Shaping a minibinder against the tail tube protein GTA-gp10

A methionine, long, flexible and nonpolar, projects from one helix of the phage tail tube protein GTA-gp10 of Kordiimonas sediminis. Around it lies a largely hydrophobic site, built from several helices and a short loop that carries an aspartate. The binder considered here is a helical protein of 71 residues. All structures and changes in binding are computed estimates, and none has been checked by experiment.

Target sequence: MAIPLLGEKTLPWSDGALTLRLSIGTMMELEDHMNMGLMTALQTRFADMTIRDLVMLLLAMTGRDFRDPQLIRNVAAELPRNDIAQTMLAVAECLQANLAPQLTPLTQGDDSAAQP

Starting binder sequence: MRRSLRDYVEWFRREFRRRRRENPGKSPSDIFLEVFEEVKRRKREEDNEDFSIREQIRLLAIGAILAVLAA

The two are predicted to dock like this:
């Protein structure tokens, strides 16, 4: 039995599935593009996430050029045909899985009152 | 008067937190999806309209980031 790679998430997408990853190299490319750190983006830019931000993350997490206009148009056109809530959840889980070692939240234990 | 998106976000957060406490063995992902469906139903009841796709992304981003990442 193969052990799944840490931080990968499978997202049902159209007729198949997307494998979402977030390597350090991809994180650096995103930070260069946004001109801000990824942790900062989580607290500011992504708290008011646009459609383009979601498309950018999906392209980046699938190893695609998130600056390519054709890829942006294709993914944006596919969004309404897919489950937006599950998509957002998979993206958030991919972020958590790859950023959690750099986060040391005290709320990860026995949590009967999750911090919002 | 129609409710603001901020009102629906606040309700989403309160309901998600409540269900998490009342159902500690239930997947946070399942609770998240269930609460989102409830928020959509309330939008139709209160405002007689659906969320636009932009509103859905903003609502889901705030809820998912706060619930999953504990940011």
């Amino acid at each position: 039995m193969a052990i799944p790679l840490l931080g990968e998430k499978t997202l049902p997408w159209s007729d198949g599935a997307l494998t979402l990853r977030l390597s350090i190299g991809t994180m650096m490319e995103l930070e260069d593009h946004m001109n801000m750190g990824l942790m900062t983006a989580l607290q500011t830019r992504f708290a008011d996430m646009t459609i383009r931000d979601l498309v950018m993350l999906l392209l980046a997490m699938t190893g695609r050029d998130f600056r390519d206009p054709q890829l942006i148009r294709n993914v944006a056109a596919e969004l309404p045909r897919n489950d937006i809530a599950q998509t957002m959840l998979a993206v958030a889980e991919c972020l958590q899985a790859n950023l959690a070692p750099q986060l040391t939240p005290l709320t990860q234990g026995d949590d009967s009152a999750a911090q919002p | 008067m129609r409710r603001s998106l901020r009102d629906y976000v606040e309700w989403f957060r309160r309901e998600f937190r409540r269900r998490r406490r009342e159902n500690p063995g239930k997947s946070p992902s399942d609770i998240f999806l269930e609460v989102f469906e409830e928020v959509k139903r309330r939008k139709r009841e209160e405002d007689n309209e659906d969320f636009s796709i932009r509103e859905q992304i903003r609502l889901l981003a705030i809820g998912a980031i706060l619930a999953v990442l504990a940011a």

The methionine is the target's Met88. At the outset, the binder's second helix lies against target residues Ala85 and Leu89, while its third runs from Ile51 and Met49, past Met88, to Ala92 and Gln96. Each variant is made from the baseline, the best design so far, and compared with it. Mutated positions always belong to the binder.

Bearing glutamine in place of Arg17 and leucine in place of Arg21, the binder is predicted to bind with about the same strength. Both positions lie in the first helix, and neither holds a steady contact with the target before or after. The arginines are kept.

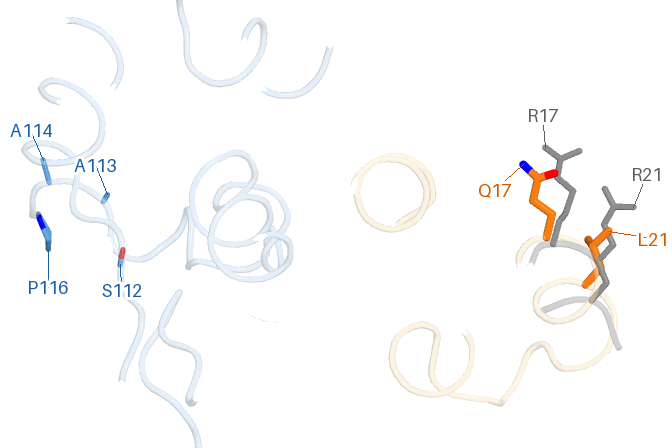
Glutamine replaces Arg17 and leucine Arg21 near target Ser112, Ala113, Ala114 and Pro116, with old side chains gray, new ones orange and target residues blue. Only one of the repeated predictions is pictured each time, with dashes for its possible hydrogen bonds; the text goes by what most predictions agree on, which may be fewer bonds.

With leucine in place of Arg17 alone, the modeled complex holds much as before. The leucine finds no lasting partner, and a nonpolar side chain has little to offer unless it can be buried. The baseline stands.

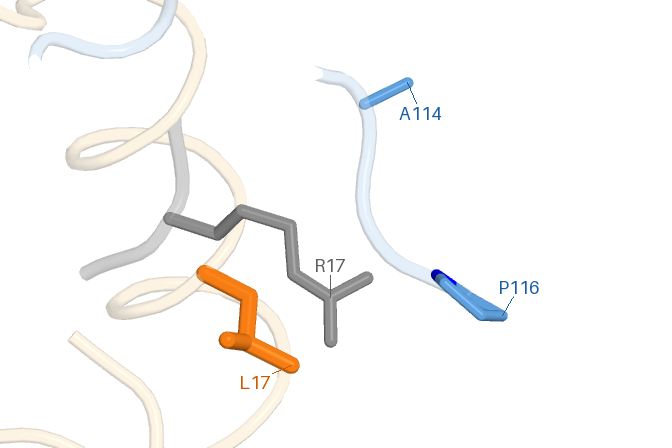
Leucine in place of Arg17, with target Ala114 and Pro116.

The variant with leucine in place of Phe32 has higher predicted affinity and becomes the baseline. Ring and branched chain alike rest on the target's Leu89 from the second helix. Leucine may fit this setting more comfortably, but the unchanged contact does not explain the gain.

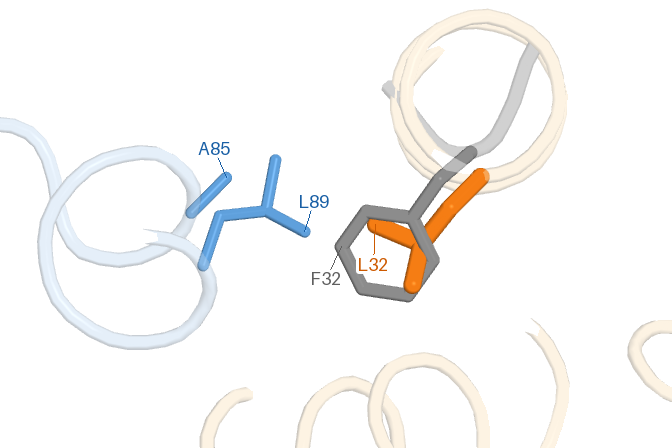
Leucine in place of Phe32, with target Ala85 and Leu89.

Bearing leucine in place of Ile53 and phenylalanine in place of Leu60, the binder is expected to bind far less strongly, and both mutations are dropped. In the baseline, these third-helix residues cover much nonpolar target surface: Ile53 meets Ile51, Pro80 and Ile84, and Leu60 meets Ile84, Ala85 and Met88. The variant yields no reliable bound arrangement. A rigid ring may be too bulky at position 60, though the two effects cannot be separated.

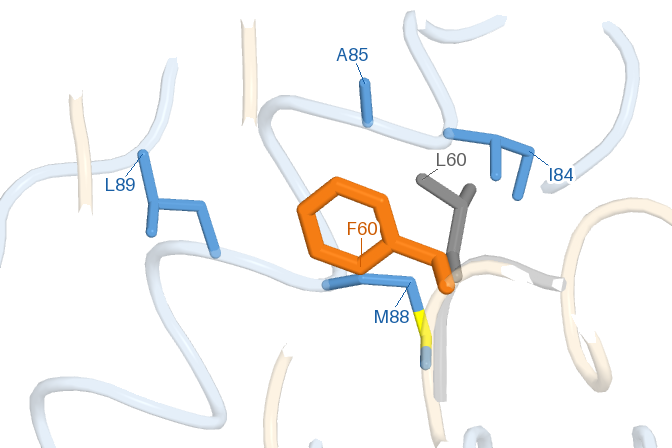
Phenylalanine in place of Leu60, with target Ile84, Ala85, Met88 and Leu89.

Owing to valine in place of Ile65, the modeled complex weakens. Isoleucine reaches from the third helix to the target's Ala47, whereas valine, one carbon smaller, only grazes Ala47 and Leu42. In this setting the shorter chain seems to fall short of the surface, and isoleucine stays.

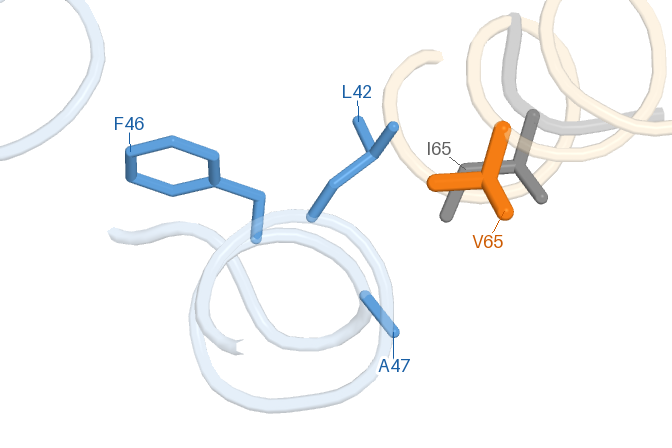
Valine in place of Ile65, with target Leu42, Phe46 and Ala47.

The variant with valine in place of Ile57 shows increased predicted affinity and is carried forward. Isoleucine touches the target's Met49, Ile51, Leu54 and Met88, while valine keeps only Met49. Farther along the third helix, however, Ala61 now meets Met88, and Val68 forms a backbone hydrogen bond to Gln96. The smaller residue may let this version of the helix settle differently, so that a local loss is repaid elsewhere.

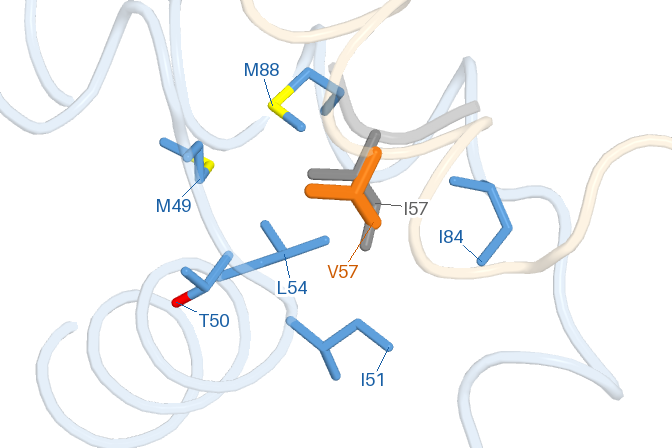
Valine in place of Ile57, with target Met49, Thr50, Ile51, Leu54, Ile84 and Met88.

Bearing glycine in place of Ala61 and valine in place of Ala67, the binder is predicted to bind more strongly, and both mutations enter the baseline. Ala61 rests on the target's Met49 and Met88; glycine only skims these and Phe46. Ala67 has no steady partner, but Val67 lies against Ala92 and takes over from Val68 the backbone hydrogen bond to Gln96.

The contacts shift all along the third helix. Val57 gains the target's Thr50 and Ile51, and Ile62 gains Ala47, while Val68 leaves Glu93 and Leu69 leaves Ala92. Glycine usually costs helix stability, but here it may allow a closer approach as valine adds nonpolar surface. Neither mutation can be credited alone.

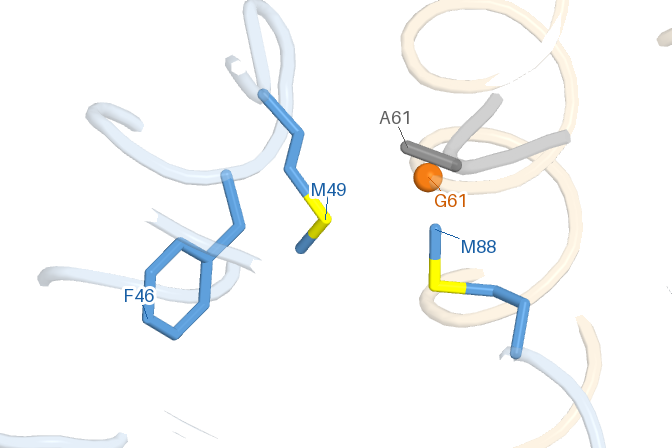
Glycine in place of Ala61, with target Phe46, Met49 and Met88.

With glutamine in place of Val9, the computed complex is about as stable as before. Neither side chain engages the target from this first-helix position, and the loss of the contact between Ile62 and the target's Ala47 has no evident cost. Valine remains.

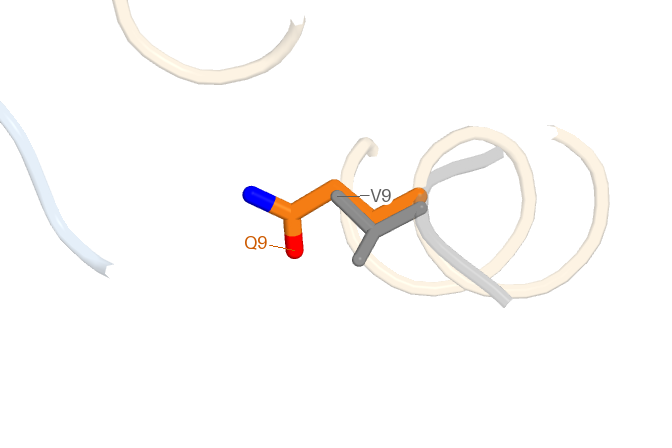
Glutamine in place of Val9, with no target residue near enough to be drawn.

The variant with valine in place of Ile65, made on the present baseline, roughly matches it in predicted affinity and is not adopted. Isoleucine now touches the target's Leu42, Phe46 and Ala47, and valine retains Leu42 and Phe46. Elsewhere, Val57 replaces Ile53 against Ile84, and Ile62 leaves Ala47. The mutation that was harmful earlier is now tolerated, perhaps because the reseated helix brings the surface within reach of a shorter chain.

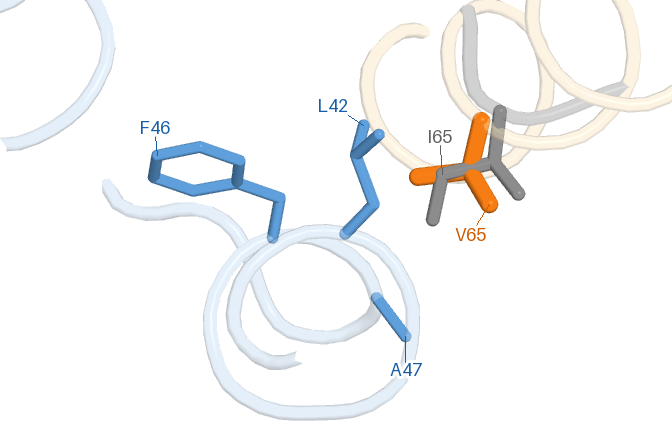
Valine in place of Ile65, with target Leu42, Phe46 and Ala47.

Bearing phenylalanine in place of Leu32, threonine in place of Ser52, leucine in place of Ala64 and valine in place of Ile65, the binder is expected to bind more strongly. All four are carried forward. Ala64 touches only the target's Met88 and Ala92, whereas Leu64 extends to Met49, Val91 and Leu95 as well. The restored Phe32 adds Met88 to its contact with Leu89. Val65 keeps Leu42 and Phe46 but leaves Ala47, and loop position 52 has no steady partner with either residue.

Around these changes, Val68 trades Gln96 for Leu42 and Leu95, Val57 gains Ile84, and Ile53 withdraws from Pro80 and Ile84. Filling a hydrophobic hollow with Leu64 is a plausible source of the gain, but that mutation is never tested by itself.

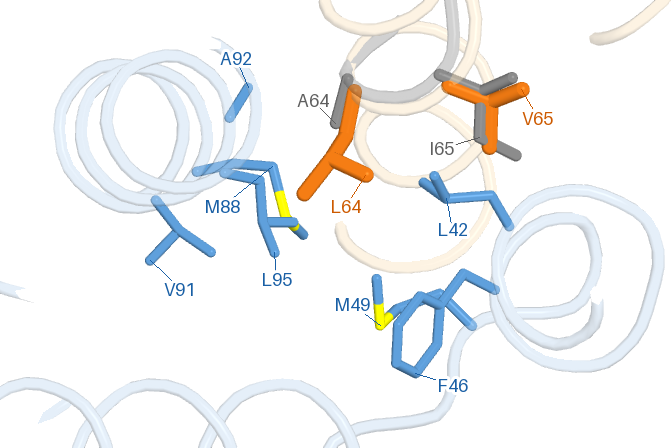
Leucine in place of Ala64 and valine in place of Ile65, with target Leu42, Phe46, Met49, Met88, Val91, Ala92 and Leu95.

With isoleucine in place of Val57, the modeled complex is essentially as strong as before. Isoleucine keeps valine's contacts with the target's Met49, Thr50, Ile51 and Ile84 and adds Leu54, to no apparent benefit. Valine stays, although its earlier advantage seems to have depended on the surrounding residues.

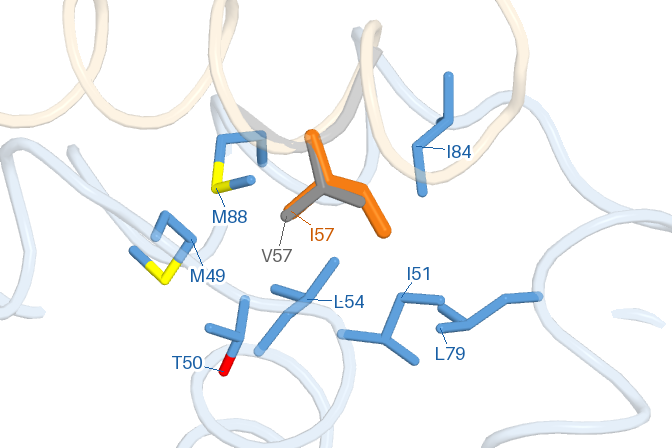
Isoleucine in place of Val57, with target Met49, Thr50, Ile51, Leu54, Leu79, Ile84 and Met88.

The variant with methionine in place of Phe36 and isoleucine in place of Leu60 falls far below the baseline in predicted affinity and is discarded. Phe36 lies against the target's Ala85, which methionine scarcely reaches. Ile60 keeps the same partners as leucine, but Phe32 slips from Met88 to Ala85, Val57 loses Ile84, and Val65 loses Leu42. Either the missing ring or a branch closer to the backbone at position 60 could upset the fit.

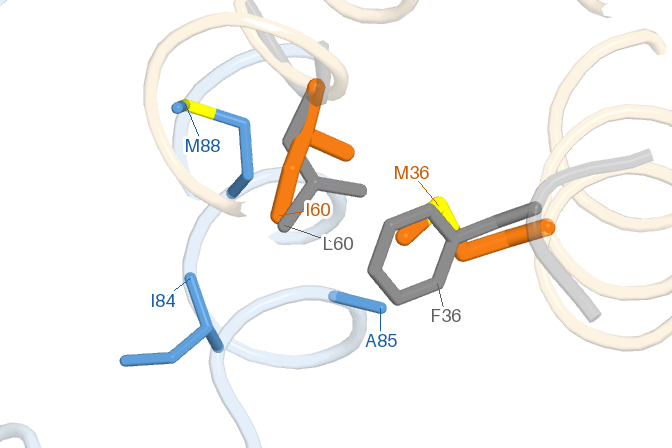
Isoleucine in place of Leu60 and methionine in place of Phe36, with target Ile84, Ala85 and Met88.

Bearing glutamate in place of Ile53, the binder is predicted to bind with little change in strength. Isoleucine by now only brushes the target's Ile51. Glutamate lies against Ile51 and Pro80, and Arg58 gains a hydrogen bond to the backbone of Ala47. This edge position presumably leaves the charge exposed to water. Ile53 is retained.

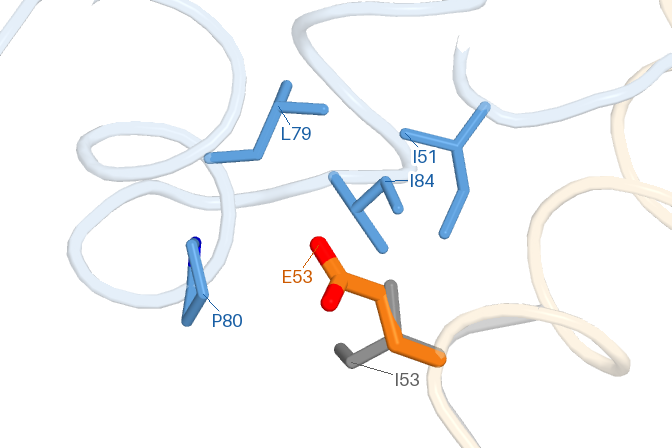
Glutamate in place of Ile53, with target Ile51, Leu79, Pro80 and Ile84.

With valine in place of Ile62, the computed complex holds about as well as the baseline, which is kept. Isoleucine's contact with the target's Ala47 fades to a light touch on Ala47 and Phe46, suggesting that this third-helix contact contributes little.

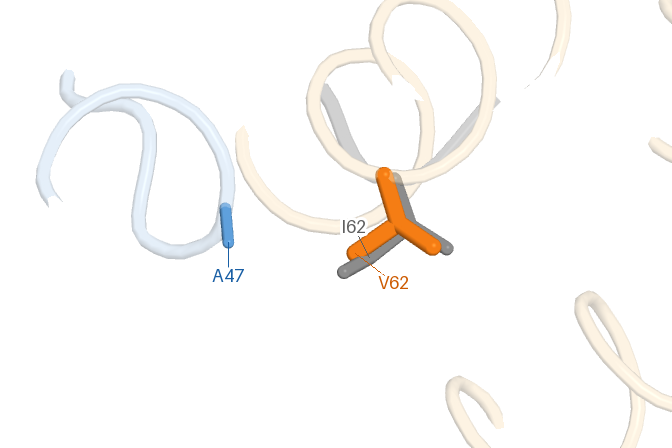
Valine in place of Ile62, with target Ala47.

The variant with glutamine in place of Val9, made on this later baseline, has comparable predicted affinity. Where valine makes no steady contact, glutamine just reaches the target's Ala47 and Asp48, and Val65 picks up Ala47. Such glancing contacts appear to add little, and Val9 stays.

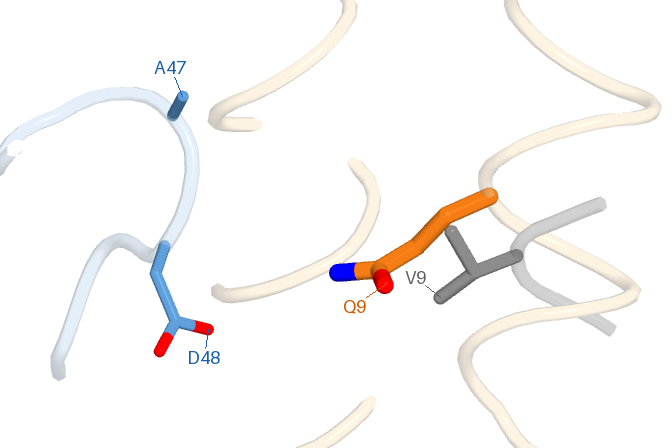
Glutamine in place of Val9, with target Ala47 and Asp48.

Bearing tyrosine in place of Phe36, the binder is expected to bind about as strongly. Both rings rest on the target's Ala85, so there seems to be room for the hydroxyl. Ile53 regains Pro80 and Ile84 as Val57 loses Ile84, and the baseline is unchanged.

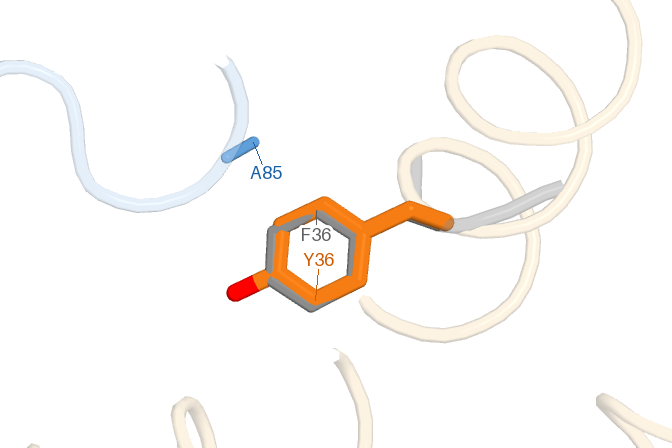
Tyrosine in place of Phe36, with target Ala85.

With glutamine in place of Ala71, the modeled complex keeps about the same strength. Alanine, at the binder's C-terminus, has no steady partner, while glutamine forms a hydrogen bond to the target's Thr104. An exposed bond must compete with water, which may be why it brings no gain. Alanine remains.

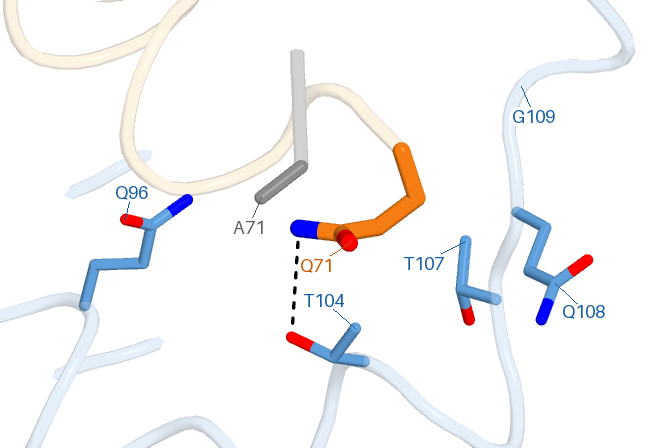
Glutamine in place of Ala71, with target Gln96, Thr104, Thr107, Gln108 and Gly109.

The variant with leucine in place of Phe32, methionine in place of Leu60, threonine in place of Ile62 and glutamine in place of Val65 has much lower predicted affinity and is rejected. Leu32 loses the target's Met88 and hardly reaches Leu89, Met60 loses Ile84, and Thr62 only skims Ala47 and Phe46. Gln65 exchanges nonpolar contact with Leu42 and Phe46 for hydrogen bonding to the backbone of Leu42 and Gln43.

Although Ile53 gains Ile84 and Leu69 gains Gln43, Val57 loses Ile84, Leu64 loses Val91 and Val67 loses Ala92. The hydrophobic contact seems to loosen broadly, and no one mutation can be blamed.

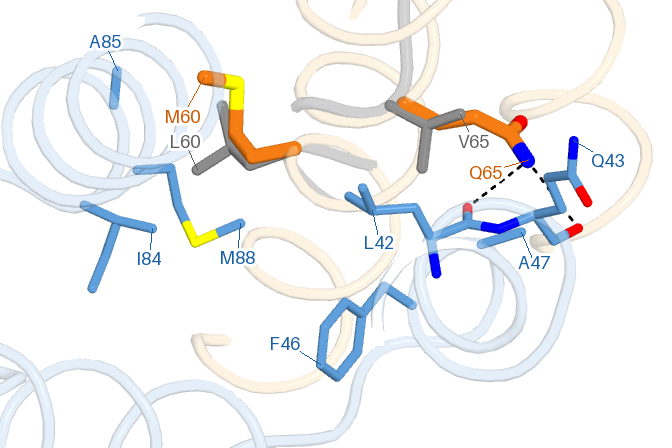
Methionine in place of Leu60 and glutamine in place of Val65, with target Leu42, Gln43, Phe46, Ala47, Ile84, Ala85 and Met88.

The best design overall is therefore the baseline established when Leu64 was introduced. It differs from the start by Thr52, Val57, Gly61, Leu64, Val65 and Val67. Its interface is modeled with confidence, and its predicted binding is far stronger than that of the starting binder.

Final binder sequence: MRRSLRDYVEWFRREFRRRRRENPGKSPSDIFLEVFEEVKRRKREEDNEDFTIREQVRLLGIGLVLVVLAA

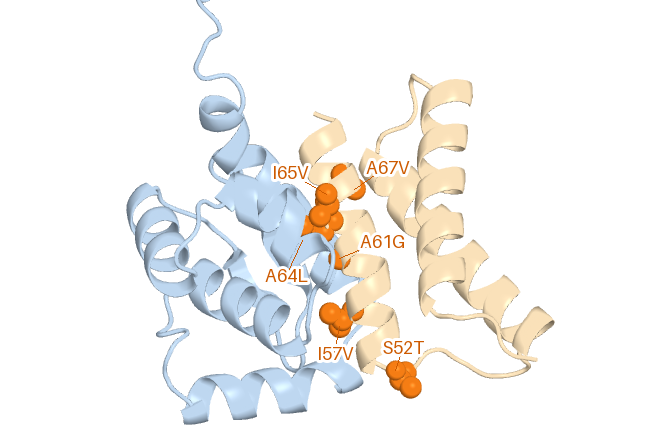
The final complex, with the target pale blue, the binder pale orange and side chains that differ from the start as orange spheres.

The predictions favor a continuous nonpolar face around the target's Met88, supplied by the binder's Phe32, Leu60 and Leu64. Leucine is the safest choice at position 60, since every variant replacing it fares far worse, though always alongside other mutations. The models also favor valine or isoleucine at 57 against the Met49 loop and at 65 against Leu42 and Phe46, glycine at 61 paired with valine at 67, and an aromatic ring at 36 over Ala85. Leu33 and Val68 complete the face. Ser29 bonding to the target's Glu93, Arg58 pairing with Asp48 and the backbone bond from Val67 to Gln96 provide a polar rim.

Changes in the first helix, at positions 53 and 62 or at the C-terminus offer little predicted gain. The models counsel against reshaping position 60 and, more tentatively, against losing the ring at 36 or putting a polar side chain at 65. At positions 32, 57 and 65, the favored size appears to depend on the neighboring residues, so each choice needs rechecking whenever they change.